# A nanobody against the helices and strand edge of an EthD domain

How do you hold on to a surface that asks for several kinds of chemistry at once? Our target, an EthD domain-containing protein from an uncultured Rubrobacteraceae bacterium, sets acidic helical residues beside hydrophobic side chains and the edge of a beta strand. Acids need polar partners, hydrophobic groups need cover, and a strand needs precisely aligned hydrogen bonds.

Here is the target: MTKAMFTLYRRTDMSGDQFRDYWQNTHALIAVKMPGLKKYVQNHALATEEGEPPIAGIAEVYFDSVETMQDALSSPEGEAAIADLQNFTDAEKTTTVVVDEVEVV

And here is our starting nanobody, 124 residues long: QVQLVESGGGLVQAGGSLRLSCAASERLGRFMAYGWFRQAPGKEREFVAAISGIGGRTDYADSVKGRFTISRDNNKNTISLQMNSLKPEDTAVYYCAAGLSSYDLRDEEYYDHWGQGTQVTVSS

The two are predicted to dock like this:
Amino acid sequence: MTKAMFTLYRRTDMSGDQFRDYWQNTHALIAVKMPGLKKYVQNHALATEEGEPPIAGIAEVYFDSVETMQDALSSPEGEAAIADLQNFTDAEKTTTVVVDEVEVV
Amino acid sequence: QVQLVESGGGLVQAGGSLRLSCAASERLGRFMAYGWFRQAPGKEREFVAAISGIGGRTDYADSVKGRFTISRDNNKNTISLQMNSLKPEDTAVYYCAAGLSSYDLRDEEYYDHWGQGTQVTVSS
């Protein structure tokens, strides 16, 4: 199964709680509309005693193939999800990799 | 399959400017990274500049930083390279490329699709 992983950075003008709330309750509703999306996982980085971590989280989006993923991300729904990143992330720092997941256990 | 076609190359005097354009046959959101690479005669191809497909993150080779600007236009499906303060050392064939990773924008191994190139010649 094809997966894209997005490394997300919090905007410096938002608290960690504001970032997590927006991602879970606003952005997720936009992102799940992407055509062909099989699974959407939000990995929220845990705050420590030193404060909020540099990487705020990792989003994982699952598709049947690279082509289905490309179709979804370039669709109106995919473009809307990408455009929404600026509302809660430092989008200029976002990185993406496309992977084949191998479950070892 | 995506096709990438470069244009805007030519002959220019040192200190001049050129704007390269790369036309993509598909929407730009289908790829995670777009890059410009260049190859001078007798040298290996080297990284020039890149922009992520998502989020607009950019990276530049040290030799062009502050002089070159990469940009993308999703409506025209184009990636552009504005080249200012050109030097004879910038003389090369410039290639546009697209790939499925924006983790390391400089590494040409992450780029799967390449244009045919456009010649830039900077005379002293």

Every structure and binding effect here is computed rather than measured, and could be mistaken. Numbering runs sequentially along each chain and follows no antibody scheme.

Let's get our bearings. In the binder's first recognition loop, CDR1, Arg27 and Arg30 form salt bridges with the target's Glu79 and Asp71, respectively. In CDR2, Ile54 rests against the target's Phe6 and Ile82. In CDR3, Ser102 pairs backbone to backbone with the target's Thr96. We judge each round against the best design so far, which I'll call the baseline.

## CDR1 and CDR3, between helix and strand

We begin in CDR1, changing methionine 32 to histidine. Under this substitution, the predicted affinity moves downward. Both side chains lie against the target's Thr96, and CDR3 picks up some contacts, but the binder's Arg30 loses a hydrogen bond to target Gln70, and its Arg57 leaves target Lys93. A polar ring may fit here less comfortably than flexible methionine, which we keep.

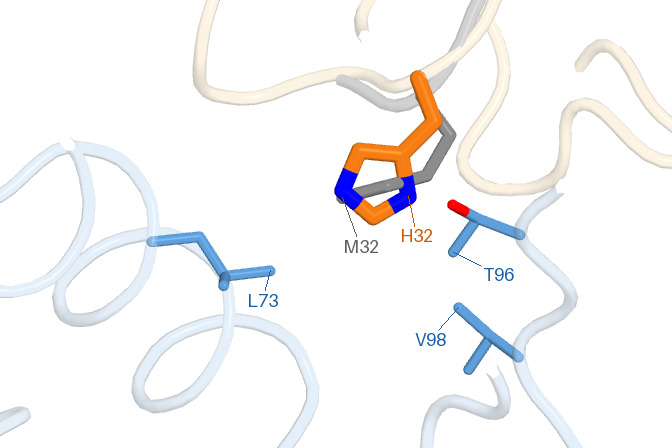
Methionine 32 to histidine near target Leu73, Thr96 and Val98, with the old side chain in gray, the new one in orange and target residues in blue. In every panel, a dashed line is a polar contact in that particular model; the text follows the consensus of the predictions, so the two can differ.

Next door, we change phenylalanine 31 to leucine. Our model suggests that this hinders recognition of the target. Phenylalanine only grazes the target's Gln70, whereas leucine nestles among its Phe6, Met69, Leu73 and Val98. That sounds attractive, but the pose shifts, and the binder's Arg30 trades its hold on target Gln70 for Leu73, Glu79 and Ile82. The trade appears to be a poor one, and phenylalanine stays.

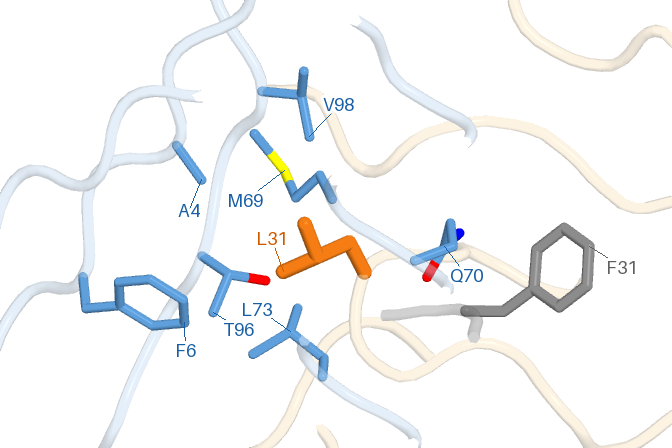
Phenylalanine 31 to leucine, with target residues including Phe6, Met69, Gln70, Leu73 and Val98.

Over in CDR3, we try serine 101 to tryptophan. Next to the baseline, this variant is predicted to bind far worse. Serine sits at the fringe of the target's Thr96 and Val97; with tryptophan, the model finds no reliable arrangement of the complex. Perhaps the large ring cannot fit beside the strand. We discard it.

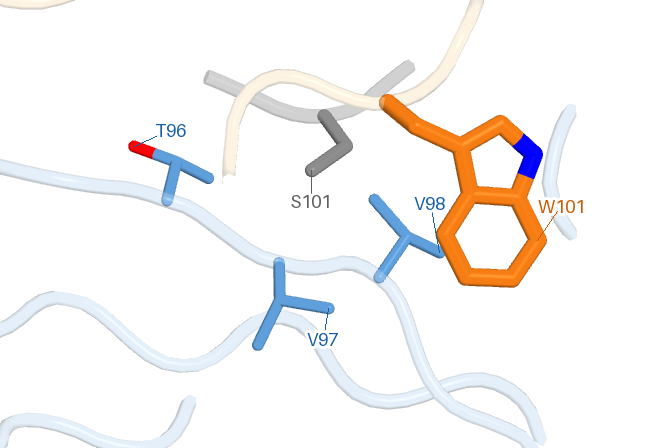
Serine 101 to tryptophan, beside target Thr96, Val97 and Val98.

Now take glycine 29 to proline, in CDR1. In simulations of the complex, this variant is predicted to bind far less favorably than the baseline. Glycine brushes the target's Leu73 and Ser74, while the variant's placement is uncertain. Proline restricts the backbone and removes its amide hydrogen, either of which could distort the loop. The baseline stands.

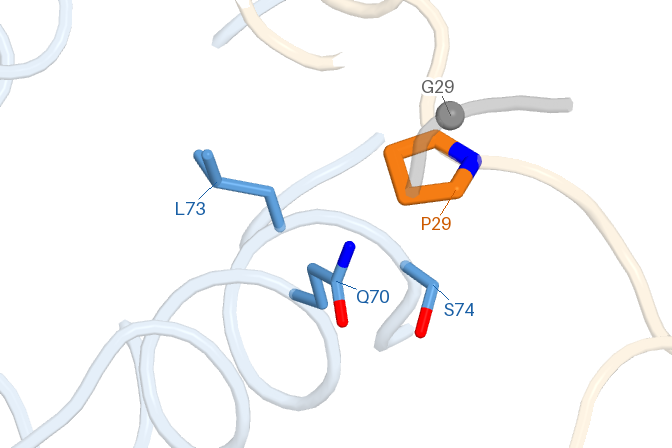
Glycine 29 to proline, near target Gln70, Leu73 and Ser74.

What about phenylalanine 31 to serine? The computed affinity drops sharply. The ring has only a glancing contact with target Gln70, yet with serine in its place no dependable pose emerges. The contacts don't explain this, though the ring might support the shape of CDR1 itself. We keep it.

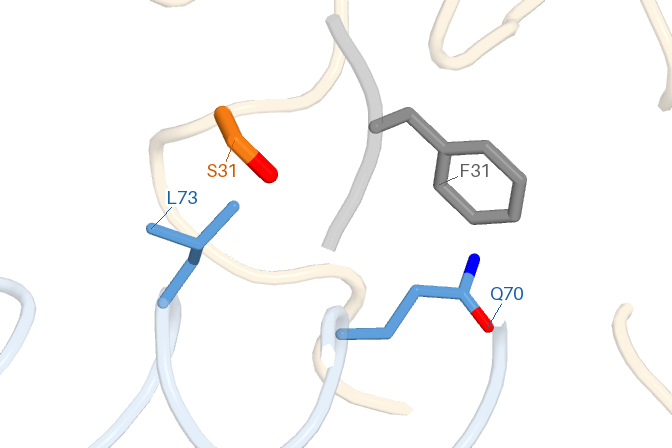
Phenylalanine 31 to serine, laid onto the earlier design's pose beside target Gln70 and Leu73.

Back in CDR3, we change serine 102 to glycine. Our model suggests that recognition is essentially unaffected. The serine side chain's hydrogen bond to the backbone of target Thr96 disappears, but the bond between the two backbones survives. The binder's Tyr103 adds its own backbone bond to Thr96, while its Met32 and Leu100 reach target Leu73 and Val66, respectively. These gains may offset the missing hydroxyl. With no clear advantage, we retain serine.

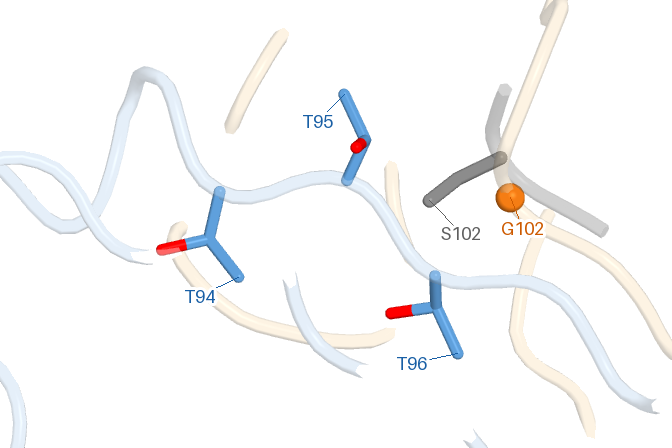
Serine 102 to glycine, alongside target Thr94, Thr95 and Thr96.

In CDR1 again, we try phenylalanine 31 to tryptophan. Compared with the baseline, it is expected to bind worse. Where phenylalanine hardly meets the target, tryptophan presses against its Gln70, Leu73 and Ile82 and hydrogen bonds to its Ser74. But notice the binder's Arg30: just as with leucine, it loses its hydrogen bonds and packing with target Gln70. Drawing position 31 into the interface seems to cost its neighbor too much, so we stay with the starting design.

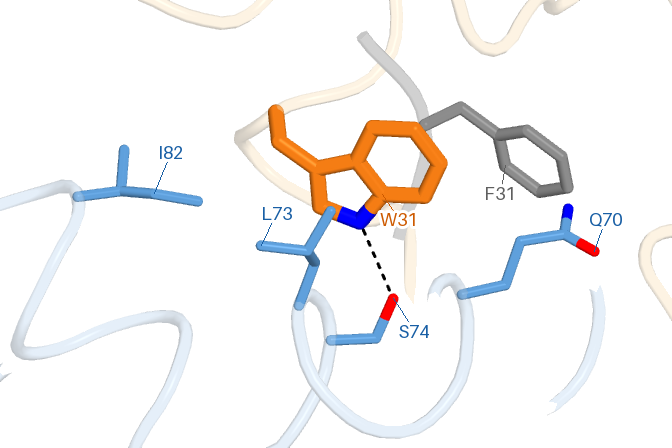
Phenylalanine 31 to tryptophan, with the old binder laid onto the new pose near target Gln70, Leu73, Ser74 and Ile82.

## The strand edge and its neighboring helices

This round changes two CDR3 residues, serine 101 to asparagine and glutamate 108 to arginine. In simulations, the variant is predicted to bind more favorably than the baseline. Asparagine, like serine, only skims the target's Thr96 and Val97, and position 108 has no lasting target contact before or after, so the contacts offer no explanation. Reversing a negative charge might suit this acidic site, but we cannot separate the two substitutions. Both go into the new baseline.

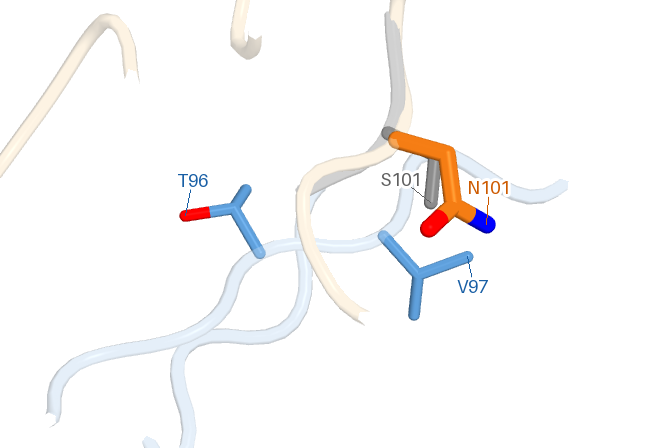
Serine 101 to asparagine, next to target Thr96 and Val97.

From there, we combine methionine 32 to isoleucine with asparagine 101 to isoleucine. Under this pair, the modelled affinity falls steeply. The original residues lie by the target's strand around Thr96, and the variant cannot be placed with confidence. Isoleucine branches close to the backbone, which could disturb either loop. We take neither substitution.

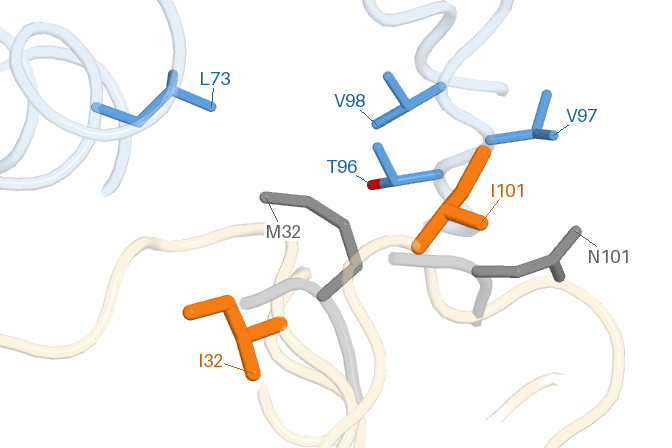
Methionine 32 and asparagine 101 to isoleucine, laid onto the earlier pose near target Leu73, Thr96, Val97 and Val98.

Next come leucine 100 to tyrosine and asparagine 101 to tyrosine, both in CDR3. The model suggests that they severely hinder recognition. In this baseline, the binder's Leu100 leans on target Val98; the variant has no convincing pose. Adjacent aromatic rings may crowd the approach to the strand, although either one could be responsible. We drop both.

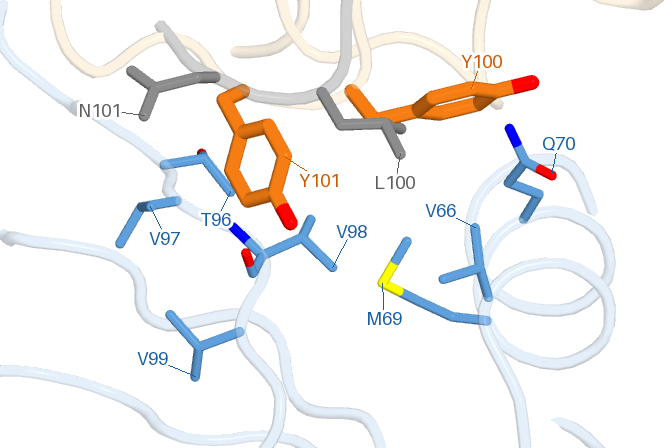
Leucine 100 and asparagine 101 to tyrosine, laid onto the earlier pose with target residues including Val66, Met69, Gln70 and Val98.

Let's turn to the CDR1 charges, with arginine 27 to lysine and arginine 30 to asparagine. Against the baseline, the variant is predicted to bind worse. Lysine still touches target Ser74 but lacks the salt bridge to Glu79. Asparagine keeps part of the hold on target Gln70 and adds a hydrogen bond to Ser74, but gives up the bridge to Asp71. The lost charge pairs are a plausible cause, and both arginines stay.

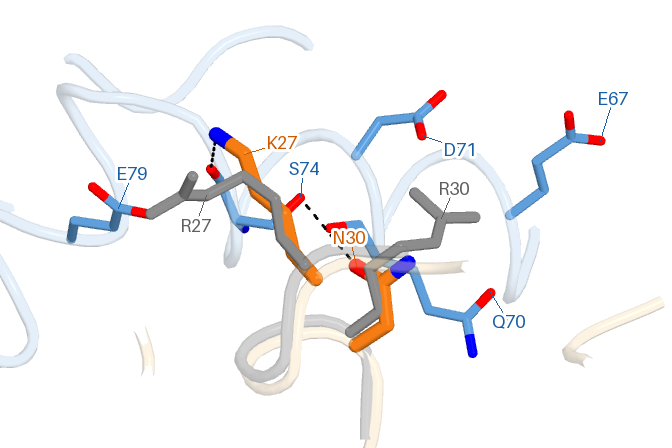
Arginine 27 to lysine and arginine 30 to asparagine, facing target Glu67, Gln70, Asp71, Ser74 and Glu79.

We then pair glycine 29 to aspartate with leucine 100 to threonine. In the simulated complex, predicted binding is much less favorable. The baseline has light contacts with target Leu73 and Ser74 at the first position and packing on Val98 at the second; the variant yields no trustworthy structure. Aspartate may be repelled by the acidic surface, or threonine may provide too little hydrophobic cover. Neither is kept.

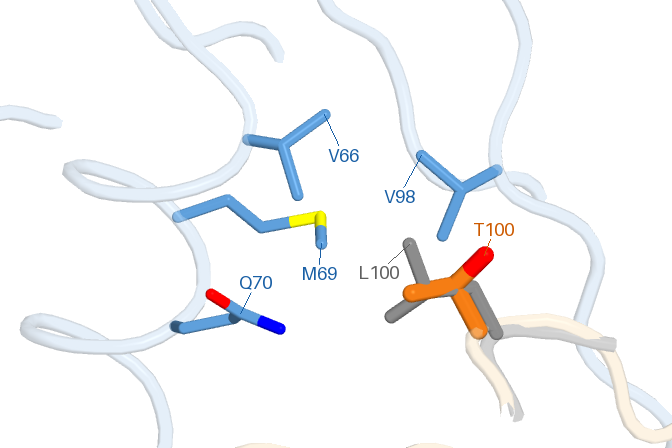
Leucine 100 to threonine, among target Val66, Met69, Gln70 and Val98.

At the strand edge, we try serine 102 to valine. The predicted affinity moves far downward. Serine bonds to target Thr96 through both backbone and side chain, whereas valine leaves the pose unresolved. Remember that glycine is tolerated here, so losing the hydroxyl is unlikely to be the whole story. More probably, valine's branched bulk obstructs the backbone pairing. Serine stays.

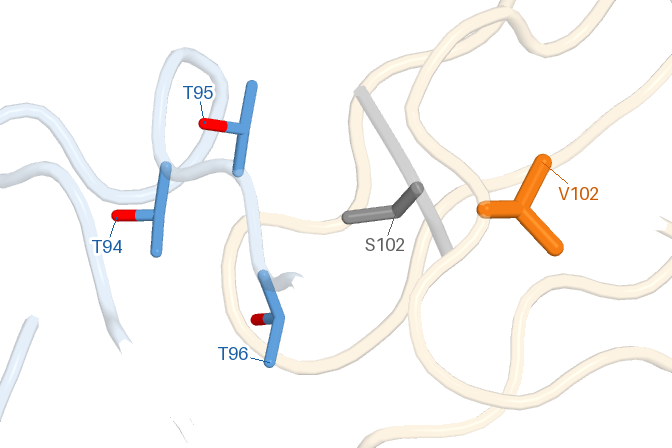
Serine 102 to valine, laid onto the earlier pose beside target Thr94, Thr95 and Thr96.

## Around the target's Glu79, Ile82 and Glu92

In CDR1, we now change glycine 29 to serine. Our model suggests that this greatly enhances recognition. Glycine makes only faint contact with target Leu73 and Ser74, but serine sits against Glu79 and hydrogen bonds to it. The binder's Arg27 also gains packing on that glutamate, and its Arg30 on target Ser74. A small hydrogen bond donor seems to satisfy the acid without displacing its neighbors. Ser29 joins the baseline.

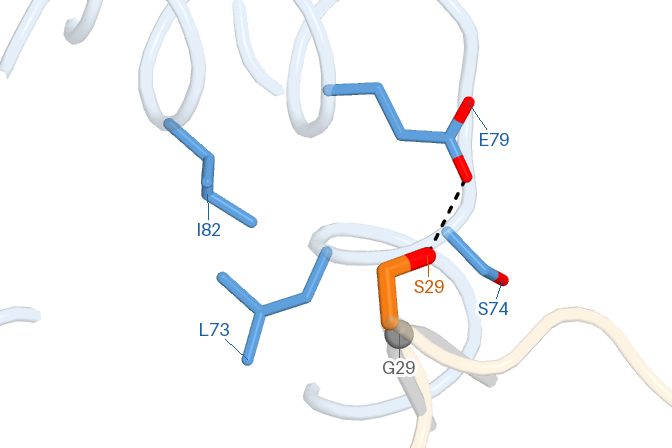
Glycine 29 to serine, with target Leu73, Ser74, Glu79 and Ile82.

Moving to CDR2, we try glycine 55 to aspartate. Next to the baseline, its computed binding is worse. Glycine by now only grazes target Ala91 and Glu92; aspartate packs against the former and hydrogen bonds to the latter's backbone. Why might that not pay? It puts an acid beside an acid, and elsewhere the binder's Arg27 loses its packing on target Glu79. Either could outweigh the added contacts. We keep glycine.

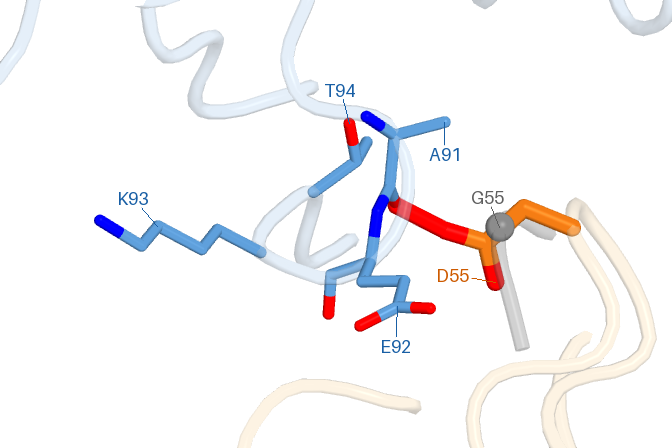
Glycine 55 to aspartate, near target Ala91, Glu92, Lys93 and Thr94.

In the same loop, we change glycine 53 to tyrosine. In the modelled complex, this variant is expected to bind more favorably than the baseline. Glycine has no persistent target contact, while the ring lies against target Ile82. The binder's Ile54 also gains contacts with target Leu85 and Thr94, although its Arg27 slips off Ser74. Broader cover of the hydrophobic surface probably accounts for the gain, and we carry Tyr53 forward.

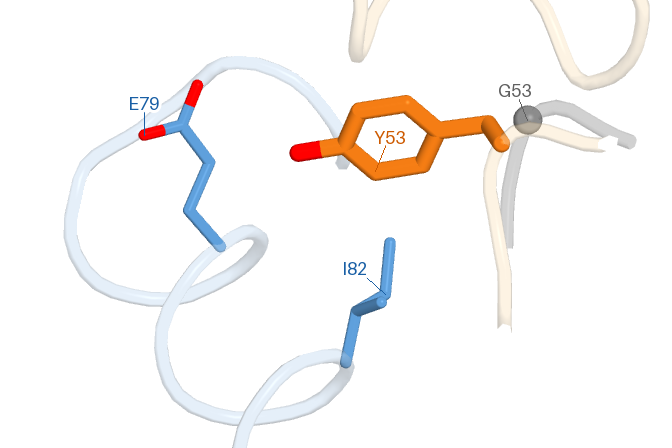
Glycine 53 to tyrosine, beside target Glu79 and Ile82.

Now consider methionine 32 to leucine together with tyrosine 53 to leucine. Under these substitutions, the expected affinity declines. Leu32 preserves the contact with target Thr96, but Leu53 scarcely reaches target Ile82, and the binder's Ile54 loses that residue too. This points toward position 53, though the pair cannot prove it. The baseline is unchanged.

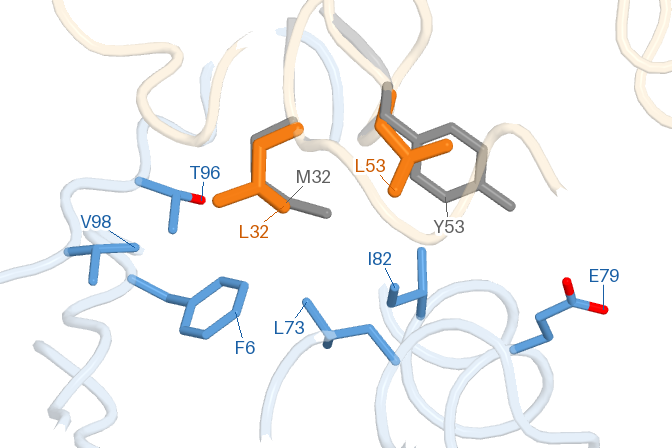
Methionine 32 and tyrosine 53 to leucine, with target residues including Phe6, Leu73, Ile82 and Thr96.

## The CDR3 and CDR1 flanks

In CDR3, we change asparagine 101 to aspartate. The model suggests that this makes little difference to recognition. Asparagine lightly touches target Thr96 and Val97; aspartate settles against Val97 and hydrogen bonds to the backbone of Val98. The cost of bringing a charge to the interface may cancel those gains. Asparagine stays.

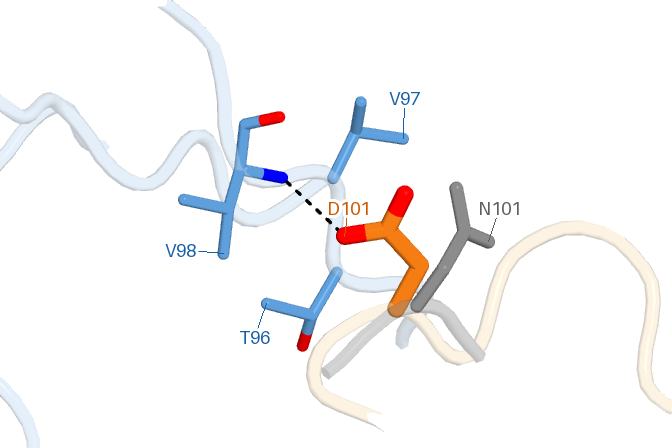
Asparagine 101 to aspartate, alongside target Thr96, Val97 and Val98.

In CDR1, we try serine 29 to tryptophan. Relative to the baseline, the variant is predicted to bind far worse. Serine's close fit against target Ser74 and Glu79 dwindles to a passing touch, and its hydrogen bond disappears. The binder's Arg27 also loses its salt bridge to that glutamate. The large ring apparently breaks up this polar cluster, so we keep serine.

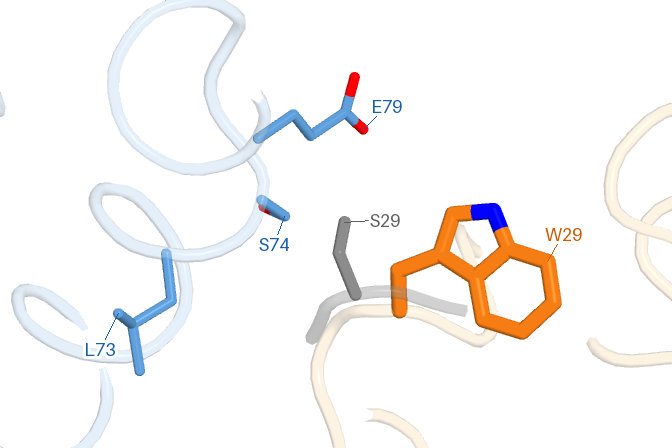
Serine 29 to tryptophan, near target Leu73, Ser74 and Glu79.

## The whole interface

Our best design therefore carries glycine 29 to serine, glycine 53 to tyrosine, serine 101 to asparagine and glutamate 108 to arginine. It is predicted to bind far better than the starting nanobody, with a confidently modelled interface.

Here is its sequence: QVQLVESGGGLVQAGGSLRLSCAASERLSRFMAYGWFRQAPGKEREFVAAISYIGGRTDYADSVKGRFTISRDNNKNTISLQMNSLKPEDTAVYYCAAGLNSYDLRDREYYDHWGQGTQVTVSS

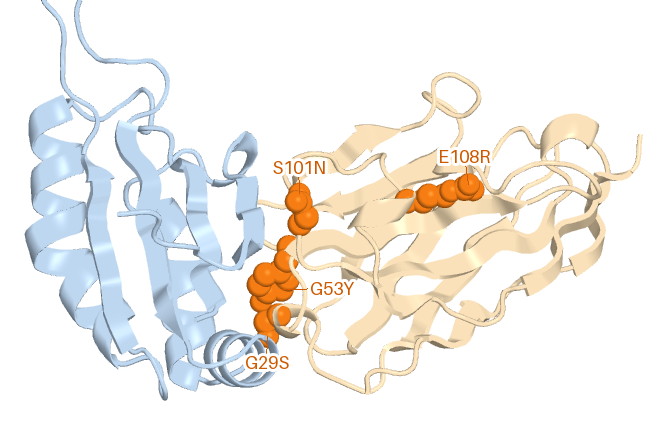
The final complex, with the target in pale blue, the binder in pale orange and side chains that differ from the start as orange spheres.

So what does this target want? Along its helices, the predictions favor arginines at binder positions 27 and 30, reaching target Glu79, Asp71 and Gln70, with a small hydrogen bond donor at 29. Over the hydrophobic surface around target Ile82, they favor tyrosine at 53 beside isoleucine at 54. At the strand, they favor a small residue at 102 that allows backbone pairing with target Thr96, flanked by the binder's hydrophobic Met32 and Leu100. Asn101 and Arg108 earn their place as a pair, and aspartate serves about as well at 101.

The same predictions argue against proline or tryptophan at 29, an acid at 55, a large ring at 101 and branching at 102. They also favor leaving the binder's Phe31 alone: extra contacts there seem to be worth less than the neighboring ones they displace.